The target is the CRISPR-associated endoribonuclease Cas2 from Planctomycetota.

Target sequence: MSRYVAAYDIARNSRRDRVARILREYGRRVQRSVFEIDIDPEDLNDLQLRIGSLLARDDRFDFFPIDVRFPQRRLSWQRNPLVDSCVIVIG

Starting minibinder sequence: SAERRRLEELFEDLAEAMRENWGFSDSQVEEIRRIVRRSGPRALRALMAVLAALPRDASPEEVISAFLELLAASQ

A model of the two together, with the target as the first chain:
Amino acid sequence: MSRYVAAYDIARNSRRDRVARILREYGRRVQRSVFEIDIDPEDLNDLQLRIGSLLARDDRFDFFPIDVRFPQRRLSWQRNPLVDSCVIVIG
Amino acid sequence: SAERRRLEELFEDLAEAMRENWGFSDSQVEEIRRIVRRSGPRALRALMAVLAALPRDASPEEVISAFLELLAASQ
Repeated sequence: MSRYVAAYDIARNSRRDRVARILREYGRRVQRSVFEIDIDPEDLNDLQLRIGSLLARDDRFDFFPIDVRFPQRRLSWQRNPLVDSCVIVIG
Repeated sequence: SAERRRLEELFEDLAEAMRENWGFSDSQVEEIRRIVRRSGPRALRALMAVLAALPRDASPEEVISAFLELLAASQ
């Protein structure tokens, strides 16, 4: 299982909501247009195809990998750090 | 029934993209819907692959042709 930040810029509301609905199958929203997802490598290719098939020419979508080995390097404001929820770190 | 409903939900997302991003007519969307209903997840995957890969200035006819060709190759 691998962790990613999914970030997008999609102008049409209905298309944006559809992408968000898909991403909630794999994780949770962390910013207005940003999700954090966990996904097996086998499923990632299918997710990429599913998202790519919906996007218009001017839409943007990126997956950024998260290195789960170093959760303390992650910084945030106003929320619990993911460090407290990381199974690998706390044991 | 849950698998069929999920297939139909995924297709409706693609149908909207086909209309909005590619200019498909309702009859062209219905042609593809029939094939997806008949061929199931294999057809849906082929459709996603074509829509993700083809240039956005391709015509609906070019998209349909590529879809049918990819689906036939994936027998």

All structures and outcomes here are computed predictions, and none has been checked by experiment.

## Step 1: Positions 27 and 58

The starting design is the first reference. Binder Ser27, in helix 2, and Ala58, in a loop, make no steady target contact. What does Ser27Ala/Ala58Arg do?

Result: The variant ranks higher and becomes the reference. Neither new residue engages the target, so contacts do not explain the gain.

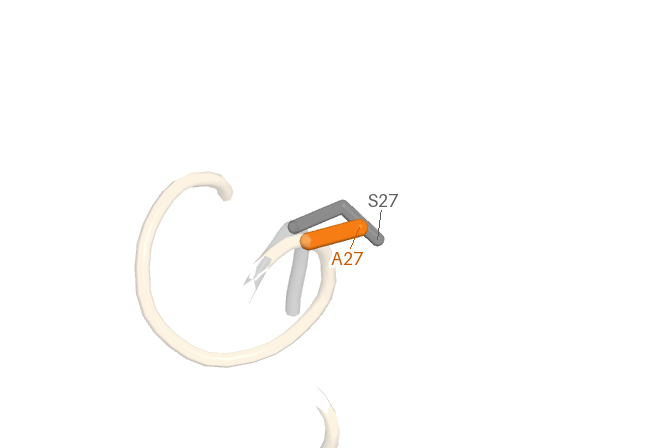
Ser27Ala, with no target residue near enough to draw; close-ups show old side chains in gray, new ones in orange and target residues in blue. The close-ups each come from a single predicted structure, whose polar contacts are dashed; the text goes by what most predictions agree on, which may be fewer bonds.

## Step 2: Positions 14, 21 and 56

In binder helix 1, Leu14 grazes target Ser53 and Leu54, while Asn21 hydrogen-bonds to target Arg15 and the Leu54 and Leu55 backbone and rests against Ala56. Binder loop residue Arg56 hydrogen-bonds to the target's Gly52 and Leu55 backbone and lies against Arg57. How does Leu14Val/Asn21Tyr/Arg56Ile fare?

Result: It ranks far lower, with no reliable placement on the target. Lost hydrogen bonds are a plausible cause, since isoleucine's side chain forms none and tyrosine has a different reach from asparagine.

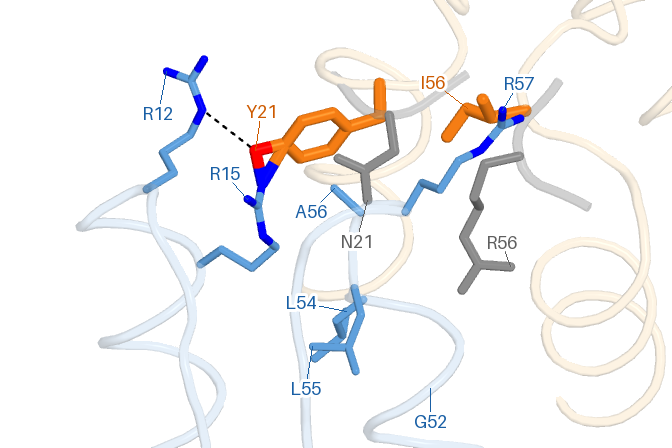
Asn21Tyr/Arg56Ile, with target Arg15, Gly52 and Leu54 to Arg57.

## Step 3: Positions 16 and 41

Binder Glu16, in helix 1, leans on target Arg18; Pro41, in helix 3, has no lasting contact. What follows from Glu16Ala/Pro41Arg?

Result: Predicted binding is better, and this becomes the reference. Ala16 still meets target Arg18, and Arg41 finds no partner. Binder Asp13 gains packing on target Leu54, while binder Glu20 loses a salt bridge to target Arg15 and binder Asn21 its bond to target Leu55. Both new residues favor helices, which may help.

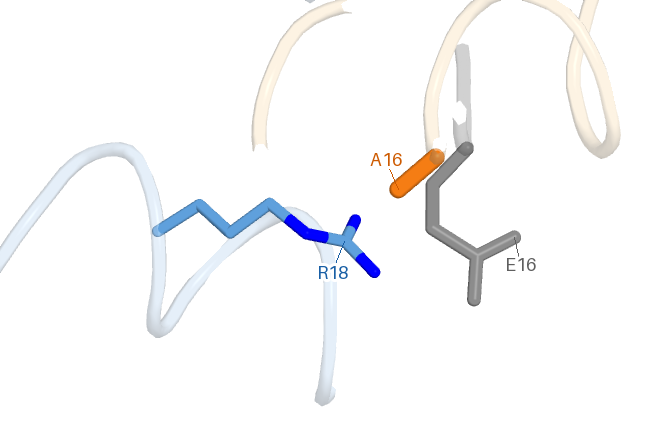
Glu16Ala beside target Arg18.

## Step 4: Positions 16 and 48

Binder Ala16 touches target Arg18, and Met48, in helix 3, spreads over target Leu49, Arg50 and Ser53. How does Ala16Leu/Met48Glu compare?

Result: Binding is predicted to be much worse, and no dependable complex emerges. Glutamate may be a poor substitute for methionine's flexible, nonpolar surface, though the bulkier Leu16 could also contribute.

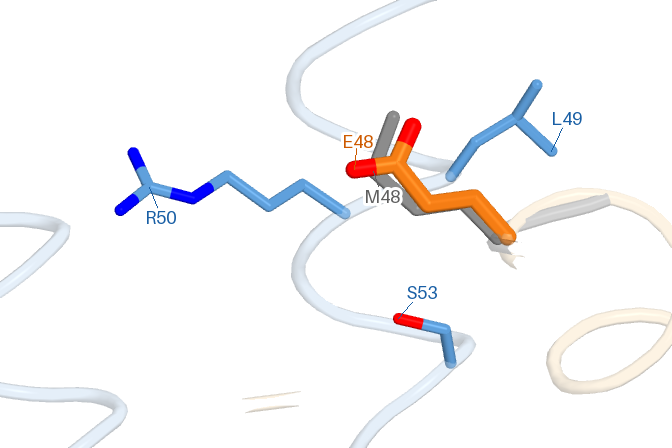
Met48Glu with target Leu49, Arg50 and Ser53.

## Step 5: Positions 51 and 56

Binder Leu51, in helix 3, rests on target Ser53, and binder Arg56 bonds to the target's Gly52 and Leu55 backbone. What is the effect of Leu51Asn/Arg56Asp?

Result: The pair ranks far lower and leaves the binder's position uncertain. Aspartate cannot donate hydrogen bonds to backbone carbonyls as arginine can, and asparagine removes hydrophobic surface; either could be responsible.

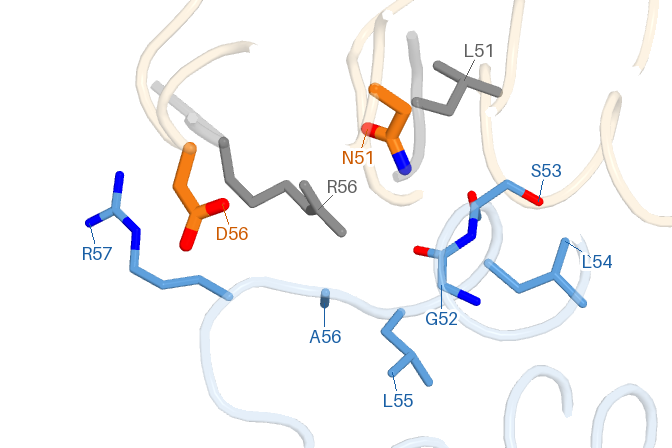
Leu51Asn/Arg56Asp overlaid on the reference pose, with target Gly52 to Arg57.

## Step 6: Positions 14, 35 and 39

Binder Leu14 brushes target Ser53 and Leu54; Ile35 and Ser39, in helix 2, have no steady contact. Where does Leu14Ala/Ile35Val/Ser39Gly rank?

Result: About level with the reference, which stays. Ala14 still skims target Leu54, although binder Asp13 stops packing on it. These three side chains appear to contribute little to the interface.

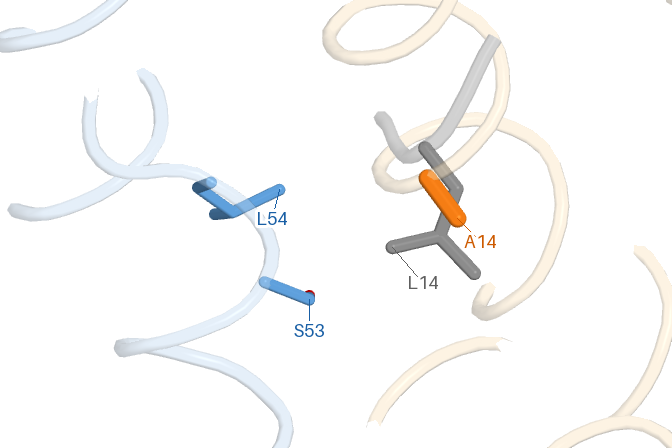
Leu14Ala near target Ser53 and Leu54.

## Step 7: Positions 21 and 52

Binder Asn21 hydrogen-bonds to target Arg15 and the Leu54 backbone and touches Ala56. Binder Ala52, in helix 3, sits against target Gly52. What does Asn21Val/Ala52Leu change?

Result: The ranking holds roughly steady, and the reference is kept. Val21 loses the hydrogen bonds but still meets target Ala56, which binder Arg56 now also touches. Leu52 covers target Leu49 as well as Gly52. Extra packing may offset the lost bonds, or those bonds may matter little.

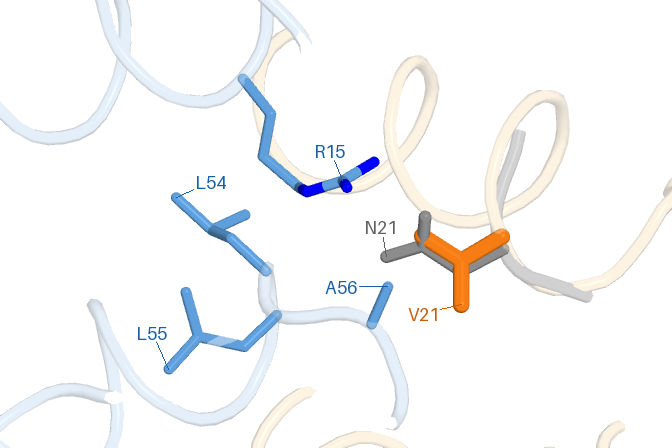
Asn21Val with target Arg15, Leu54, Leu55 and Ala56.

## Step 8: Positions 14 and 51

Binder Leu14 lightly touches target Ser53 and Leu54, and binder Leu51 lies against target Ser53. What happens with Leu14Gly/Leu51Gly?

Result: This variant ranks far lower and has no convincing docked arrangement. Glycine removes packing surface and tends to destabilize helices. Alanine is tolerated at 14 in step 6, so the likelier causes are the loss of Leu51 or the added flexibility.

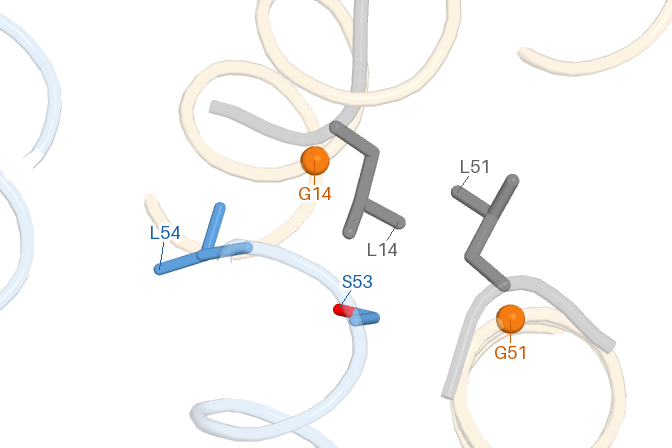
Leu14Gly/Leu51Gly beside target Ser53 and Leu54.

## Step 9: Positions 13 and 17

In binder helix 1, Asp13 forms a salt bridge with target Arg21 and packs against Arg18 and Leu54. Binder Ala17 also meets target Leu54. How does Asp13Asn/Ala17Phe do?

Result: It is predicted to bind far worse, without a trustworthy pose. Asparagine gives up the charge that complements the target's arginines, and phenylalanine may not fit alanine's space.

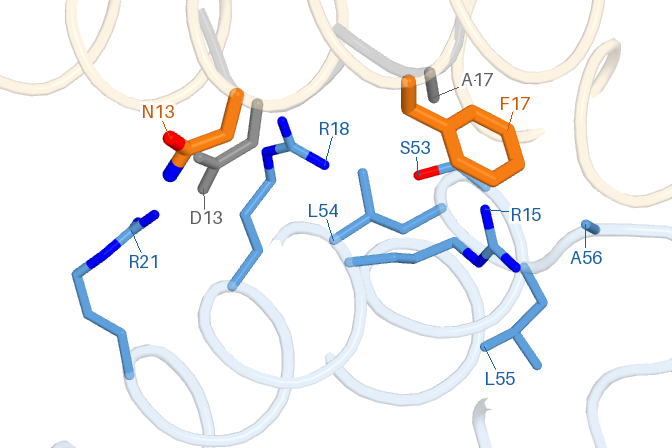
Asp13Asn/Ala17Phe overlaid on the reference pose, with target Arg15, Arg18, Arg21 and Leu54.

## Step 10: Positions 9 and 17

Binder Glu9, in helix 1, has no steady partner, while Ala17 touches target Leu54. What comes of Glu9Asp/Ala17Arg?

Result: The design ranks much lower, and its placement is unresolved. A second large residue at 17 accompanies a steep drop, suggesting limited room. Arginine also brings positive charge near target Arg15, though Asp9 could weaken the helix too.

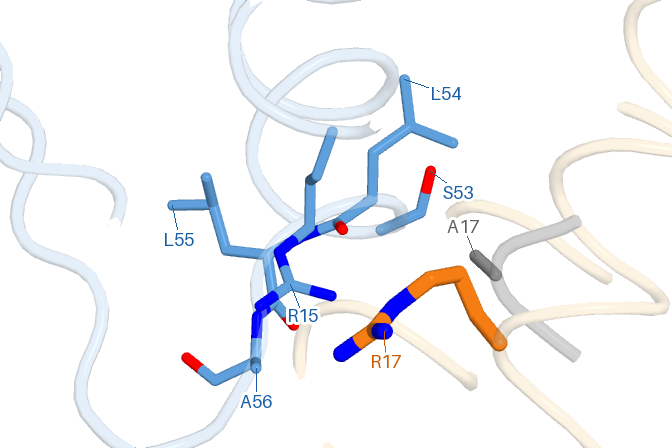
Ala17Arg with target Arg15 and Ser53 to Ala56.

## Step 11: Positions 52 and 56

Binder Ala52 touches target Gly52; binder Arg56 bonds to the target's Gly52 and Leu55 backbone and rests on Arg57. How does Ala52Leu/Arg56Asp rank?

Result: Far lower. Leu52 still meets target Gly52 and Asp56 still touches target Arg57, but the backbone hydrogen bonds vanish. Binder Arg6, in helix 1, also loses its salt bridge to target Glu25 and its closeness to Arg50. Since Leu52 is tolerated in step 7, losing Arg56 is the likelier cause.

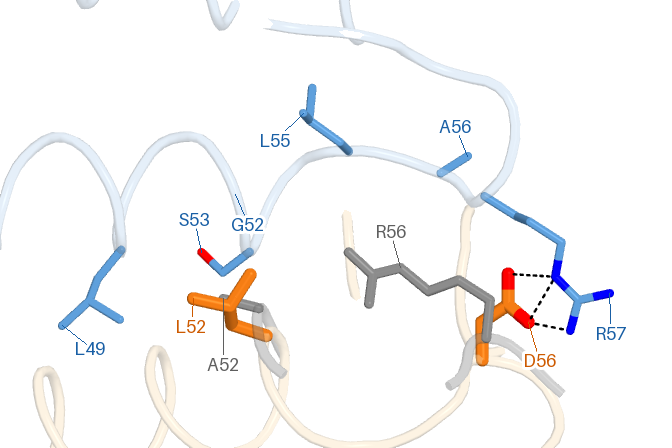
Ala52Leu/Arg56Asp with target Leu49, Gly52, Leu55 and Arg57.

## Step 12: Positions 6, 9 and 21

Binder Arg6 pairs with target Glu25 but sits near the like-charged Arg50. Binder Glu9 has no steady contact, and Asn21 meets target Arg15, Leu54 and Ala56. What does Arg6Gln/Glu9Ala/Asn21Trp bring?

Result: Predicted binding is far worse, with no well-defined pose. Glutamine removes a possible repulsion but also the salt bridge, and tryptophan may crowd a site that accepts valine.

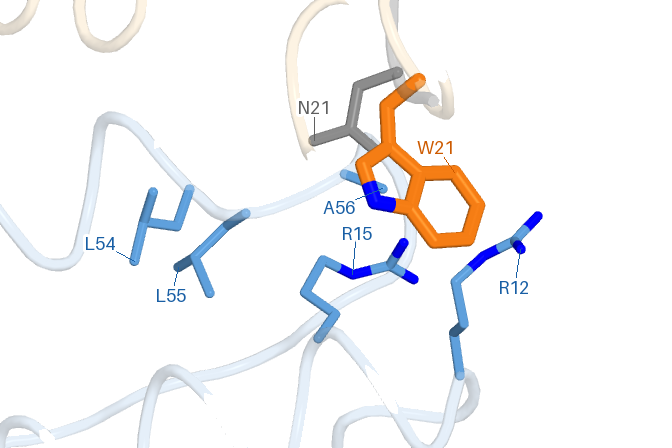
Asn21Trp overlaid on the reference pose, with target Arg12, Arg15 and Leu54 to Ala56.

## Step 13: Positions 48 and 56

Binder Met48 covers target Leu49, Arg50 and Ser53, while binder Arg56 contacts target Gly52, Leu55 and Arg57. How does Met48Ala/Arg56Gly compare?

Result: It ranks far below the reference. Ala48 reaches only target Leu49, and Gly56 keeps no steady contact. Both long side chains probably supply useful reach, but their shares cannot be separated.

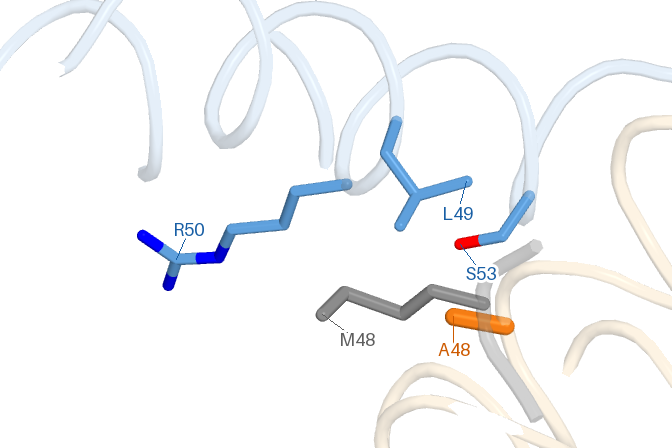
Met48Ala beside target Leu49, Arg50 and Ser53.

## Step 14: Positions 10, 21 and 56

Binder Leu10, in helix 1, lies against target Arg50. Binder Asn21 bonds to target Arg15 and Leu54, and binder Arg56 to target Gly52 and Leu55. What is predicted for Leu10Arg/Asn21Thr/Arg56Tyr?

Result: Much worse binding, with no reliable docking. Arg10 would face another positive charge, and tyrosine is unlikely to reproduce arginine's backbone bonds. The part played by Thr21 is unclear.

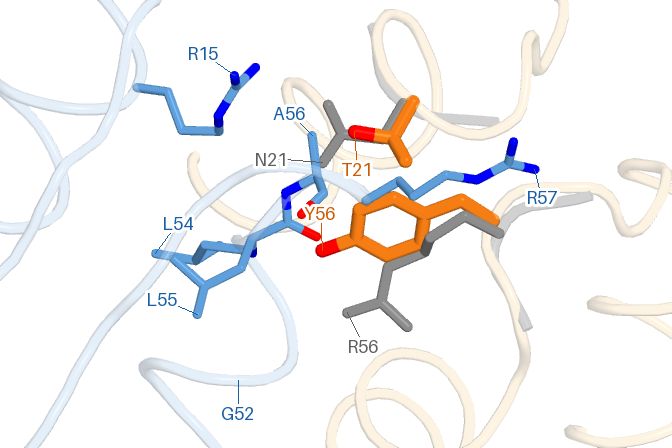
Asn21Thr/Arg56Tyr overlaid on the reference pose, with target Arg15, Gly52 and Leu54 to Arg57.

## Step 15: Positions 14 and 57

Binder Leu14 grazes target Ser53 and Leu54, and binder loop residue Asp57 just reaches target Arg57. What does Leu14Ala/Asp57Met do?

Result: The variant ranks lower. Ala14 still brushes target Leu54, while Met57 has no steady contact. Step 6 tolerates Ala14, so suspicion falls on losing Asp57, whose charge may complement target Arg57 or support the binder's loop.

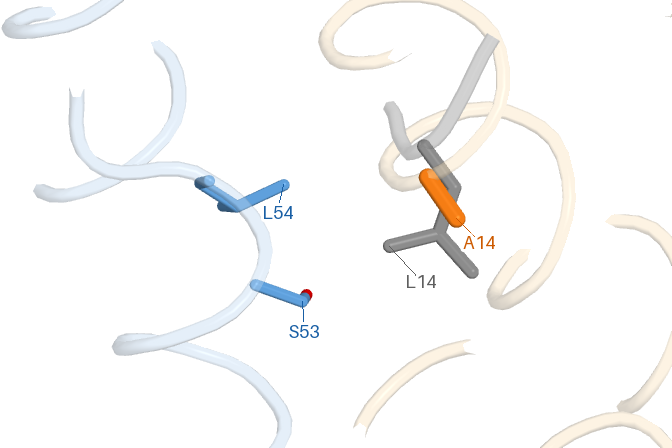
Leu14Ala with target Ser53 and Leu54.

## Step 16: Positions 39, 49 and 53

In binder helix 3, Ala49 makes only glancing contact with target Leu49. Binder Ser39 and Ala53 have no steady partners. How does Ser39Gly/Ala49Ile/Ala53Glu fare?

Result: It is predicted to bind better and becomes the reference. Ile49 packs against target Leu49, while Gly39 and Glu53 make no lasting contact. The fuller hydrophobic contact is a plausible explanation, though no variant tests Ile49 alone.

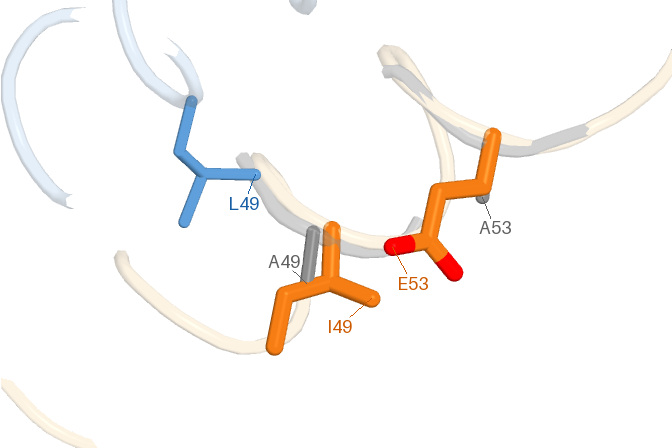
Ala49Ile/Ala53Glu, with target Leu49.

## Step 17: Positions 20 and 57

Binder Glu20, in helix 1, now forms a salt bridge with target Arg18, and binder Asp57 skims target Arg57. What follows from Glu20Lys/Asp57Gly?

Result: The ranking falls far lower, and the binder has no settled position. Lysine probably turns attraction to target Arg18 into repulsion, and losing Asp57 may add to the cost.

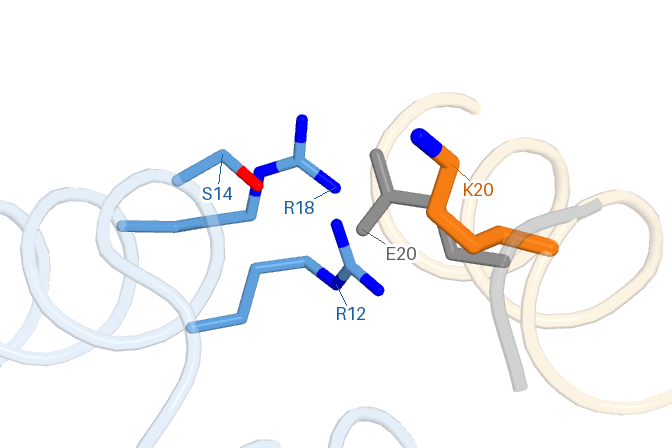
Glu20Lys with target Arg12, Ser14 and Arg18.

## Step 18: Positions 14 and 65

Binder Leu14 lightly touches target Ser53 and Leu54; Ser65, in helix 4, has no steady contact. Where does Leu14Ala/Ser65Ala land?

Result: Predicted binding is essentially unchanged, so the reference stays. Ala14 grazes target Leu54, Ala65 gains no contact, and binder Ala52 stops packing on target Ser53. Leucine again seems dispensable at 14.

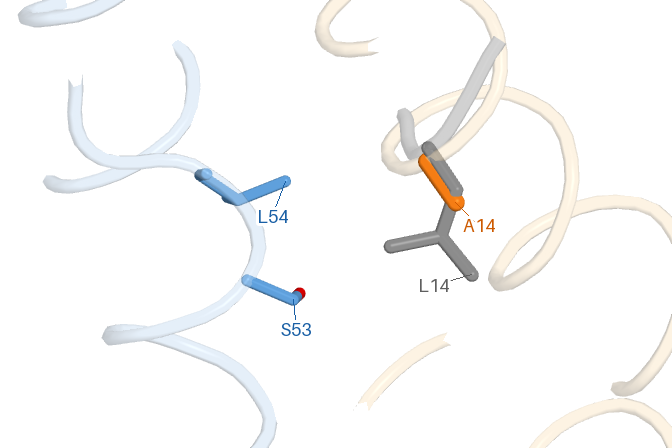
Leu14Ala next to target Ser53 and Leu54.

## Step 19: Positions 10, 13 and 20

Binder Leu10 rests on target Arg50. Binder Asp13 pairs with target Arg21 and touches Arg18 and Leu54, while binder Glu20 pairs with target Arg18. What is the effect of Leu10Ile/Asp13Lys/Glu20Asn?

Result: It ranks far lower, with no credible pose. Removing both acids and adding lysine likely spoils the charge match to the target's arginines; any effect of Ile10 is obscured.

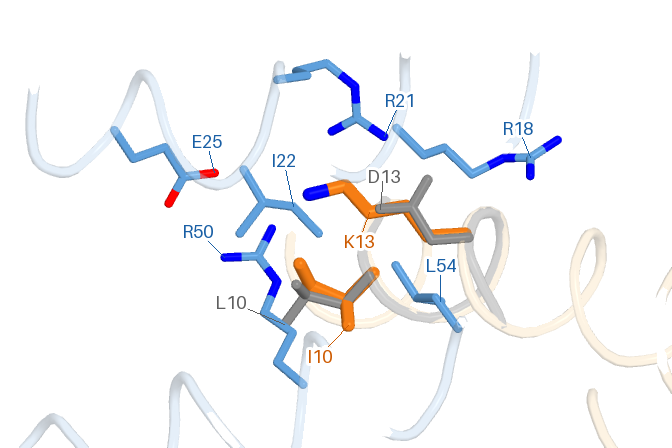
Leu10Ile/Asp13Lys overlaid on the reference pose, with target Arg18, Arg21, Arg50 and Leu54.

## The best design and what the target favors

The best design comes from step 16 and carries Glu16Ala/Ser27Ala/Ser39Gly/Pro41Arg/Ala49Ile/Ala53Glu/Ala58Arg. It ranks far higher than the start, and its interface is predicted with confidence.

Final sequence: SAERRRLEELFEDLAAAMRENWGFSDAQVEEIRRIVRRGGRRALRALMIVLAELPRDRSPEEVISAFLELLAASQ

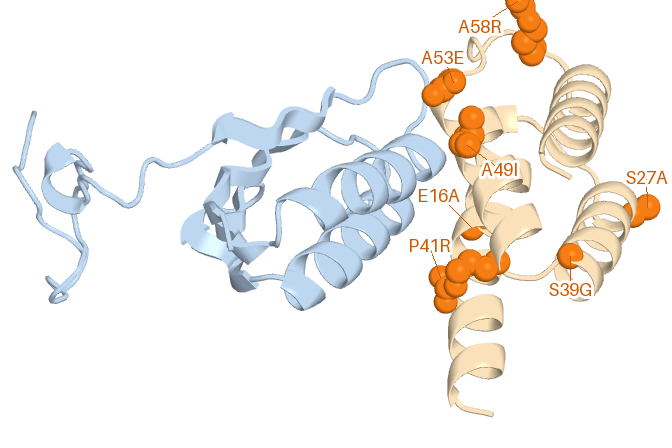
The whole final complex, with the target in pale blue, the binder in pale orange and side chains that differ from the start as orange spheres.

Because replacements are made in groups, the preferences at single positions are inferences. On binder helix 1, the predictions favor acids at 13 and 20, facing target Arg21 and Arg18, and small residues at 16 and 17. Binder Leu10 packs on target Arg50, and binder Arg6 pairs with target Glu25. Position 21 accepts asparagine, or valine alongside Leu52, and position 14 can be leucine or alanine.

On binder helix 3, they favor nonpolar side chains, Met48, Ile49, Leu51 and Ala52, over the target's Leu49 to Ser53 stretch, with binder Arg45 pairing with target Asp46. In the following loop, they favor arginine at 56 to bond to the target's Gly52 and Leu55 backbone, and aspartate at 57. Every variant lacking Arg56 ranks far lower.

The predictions argue against positive charge at binder positions 10, 13 and 20, large residues at 17, aromatic rings at 21, and shrinking or making polar the side chains at 48 and 51.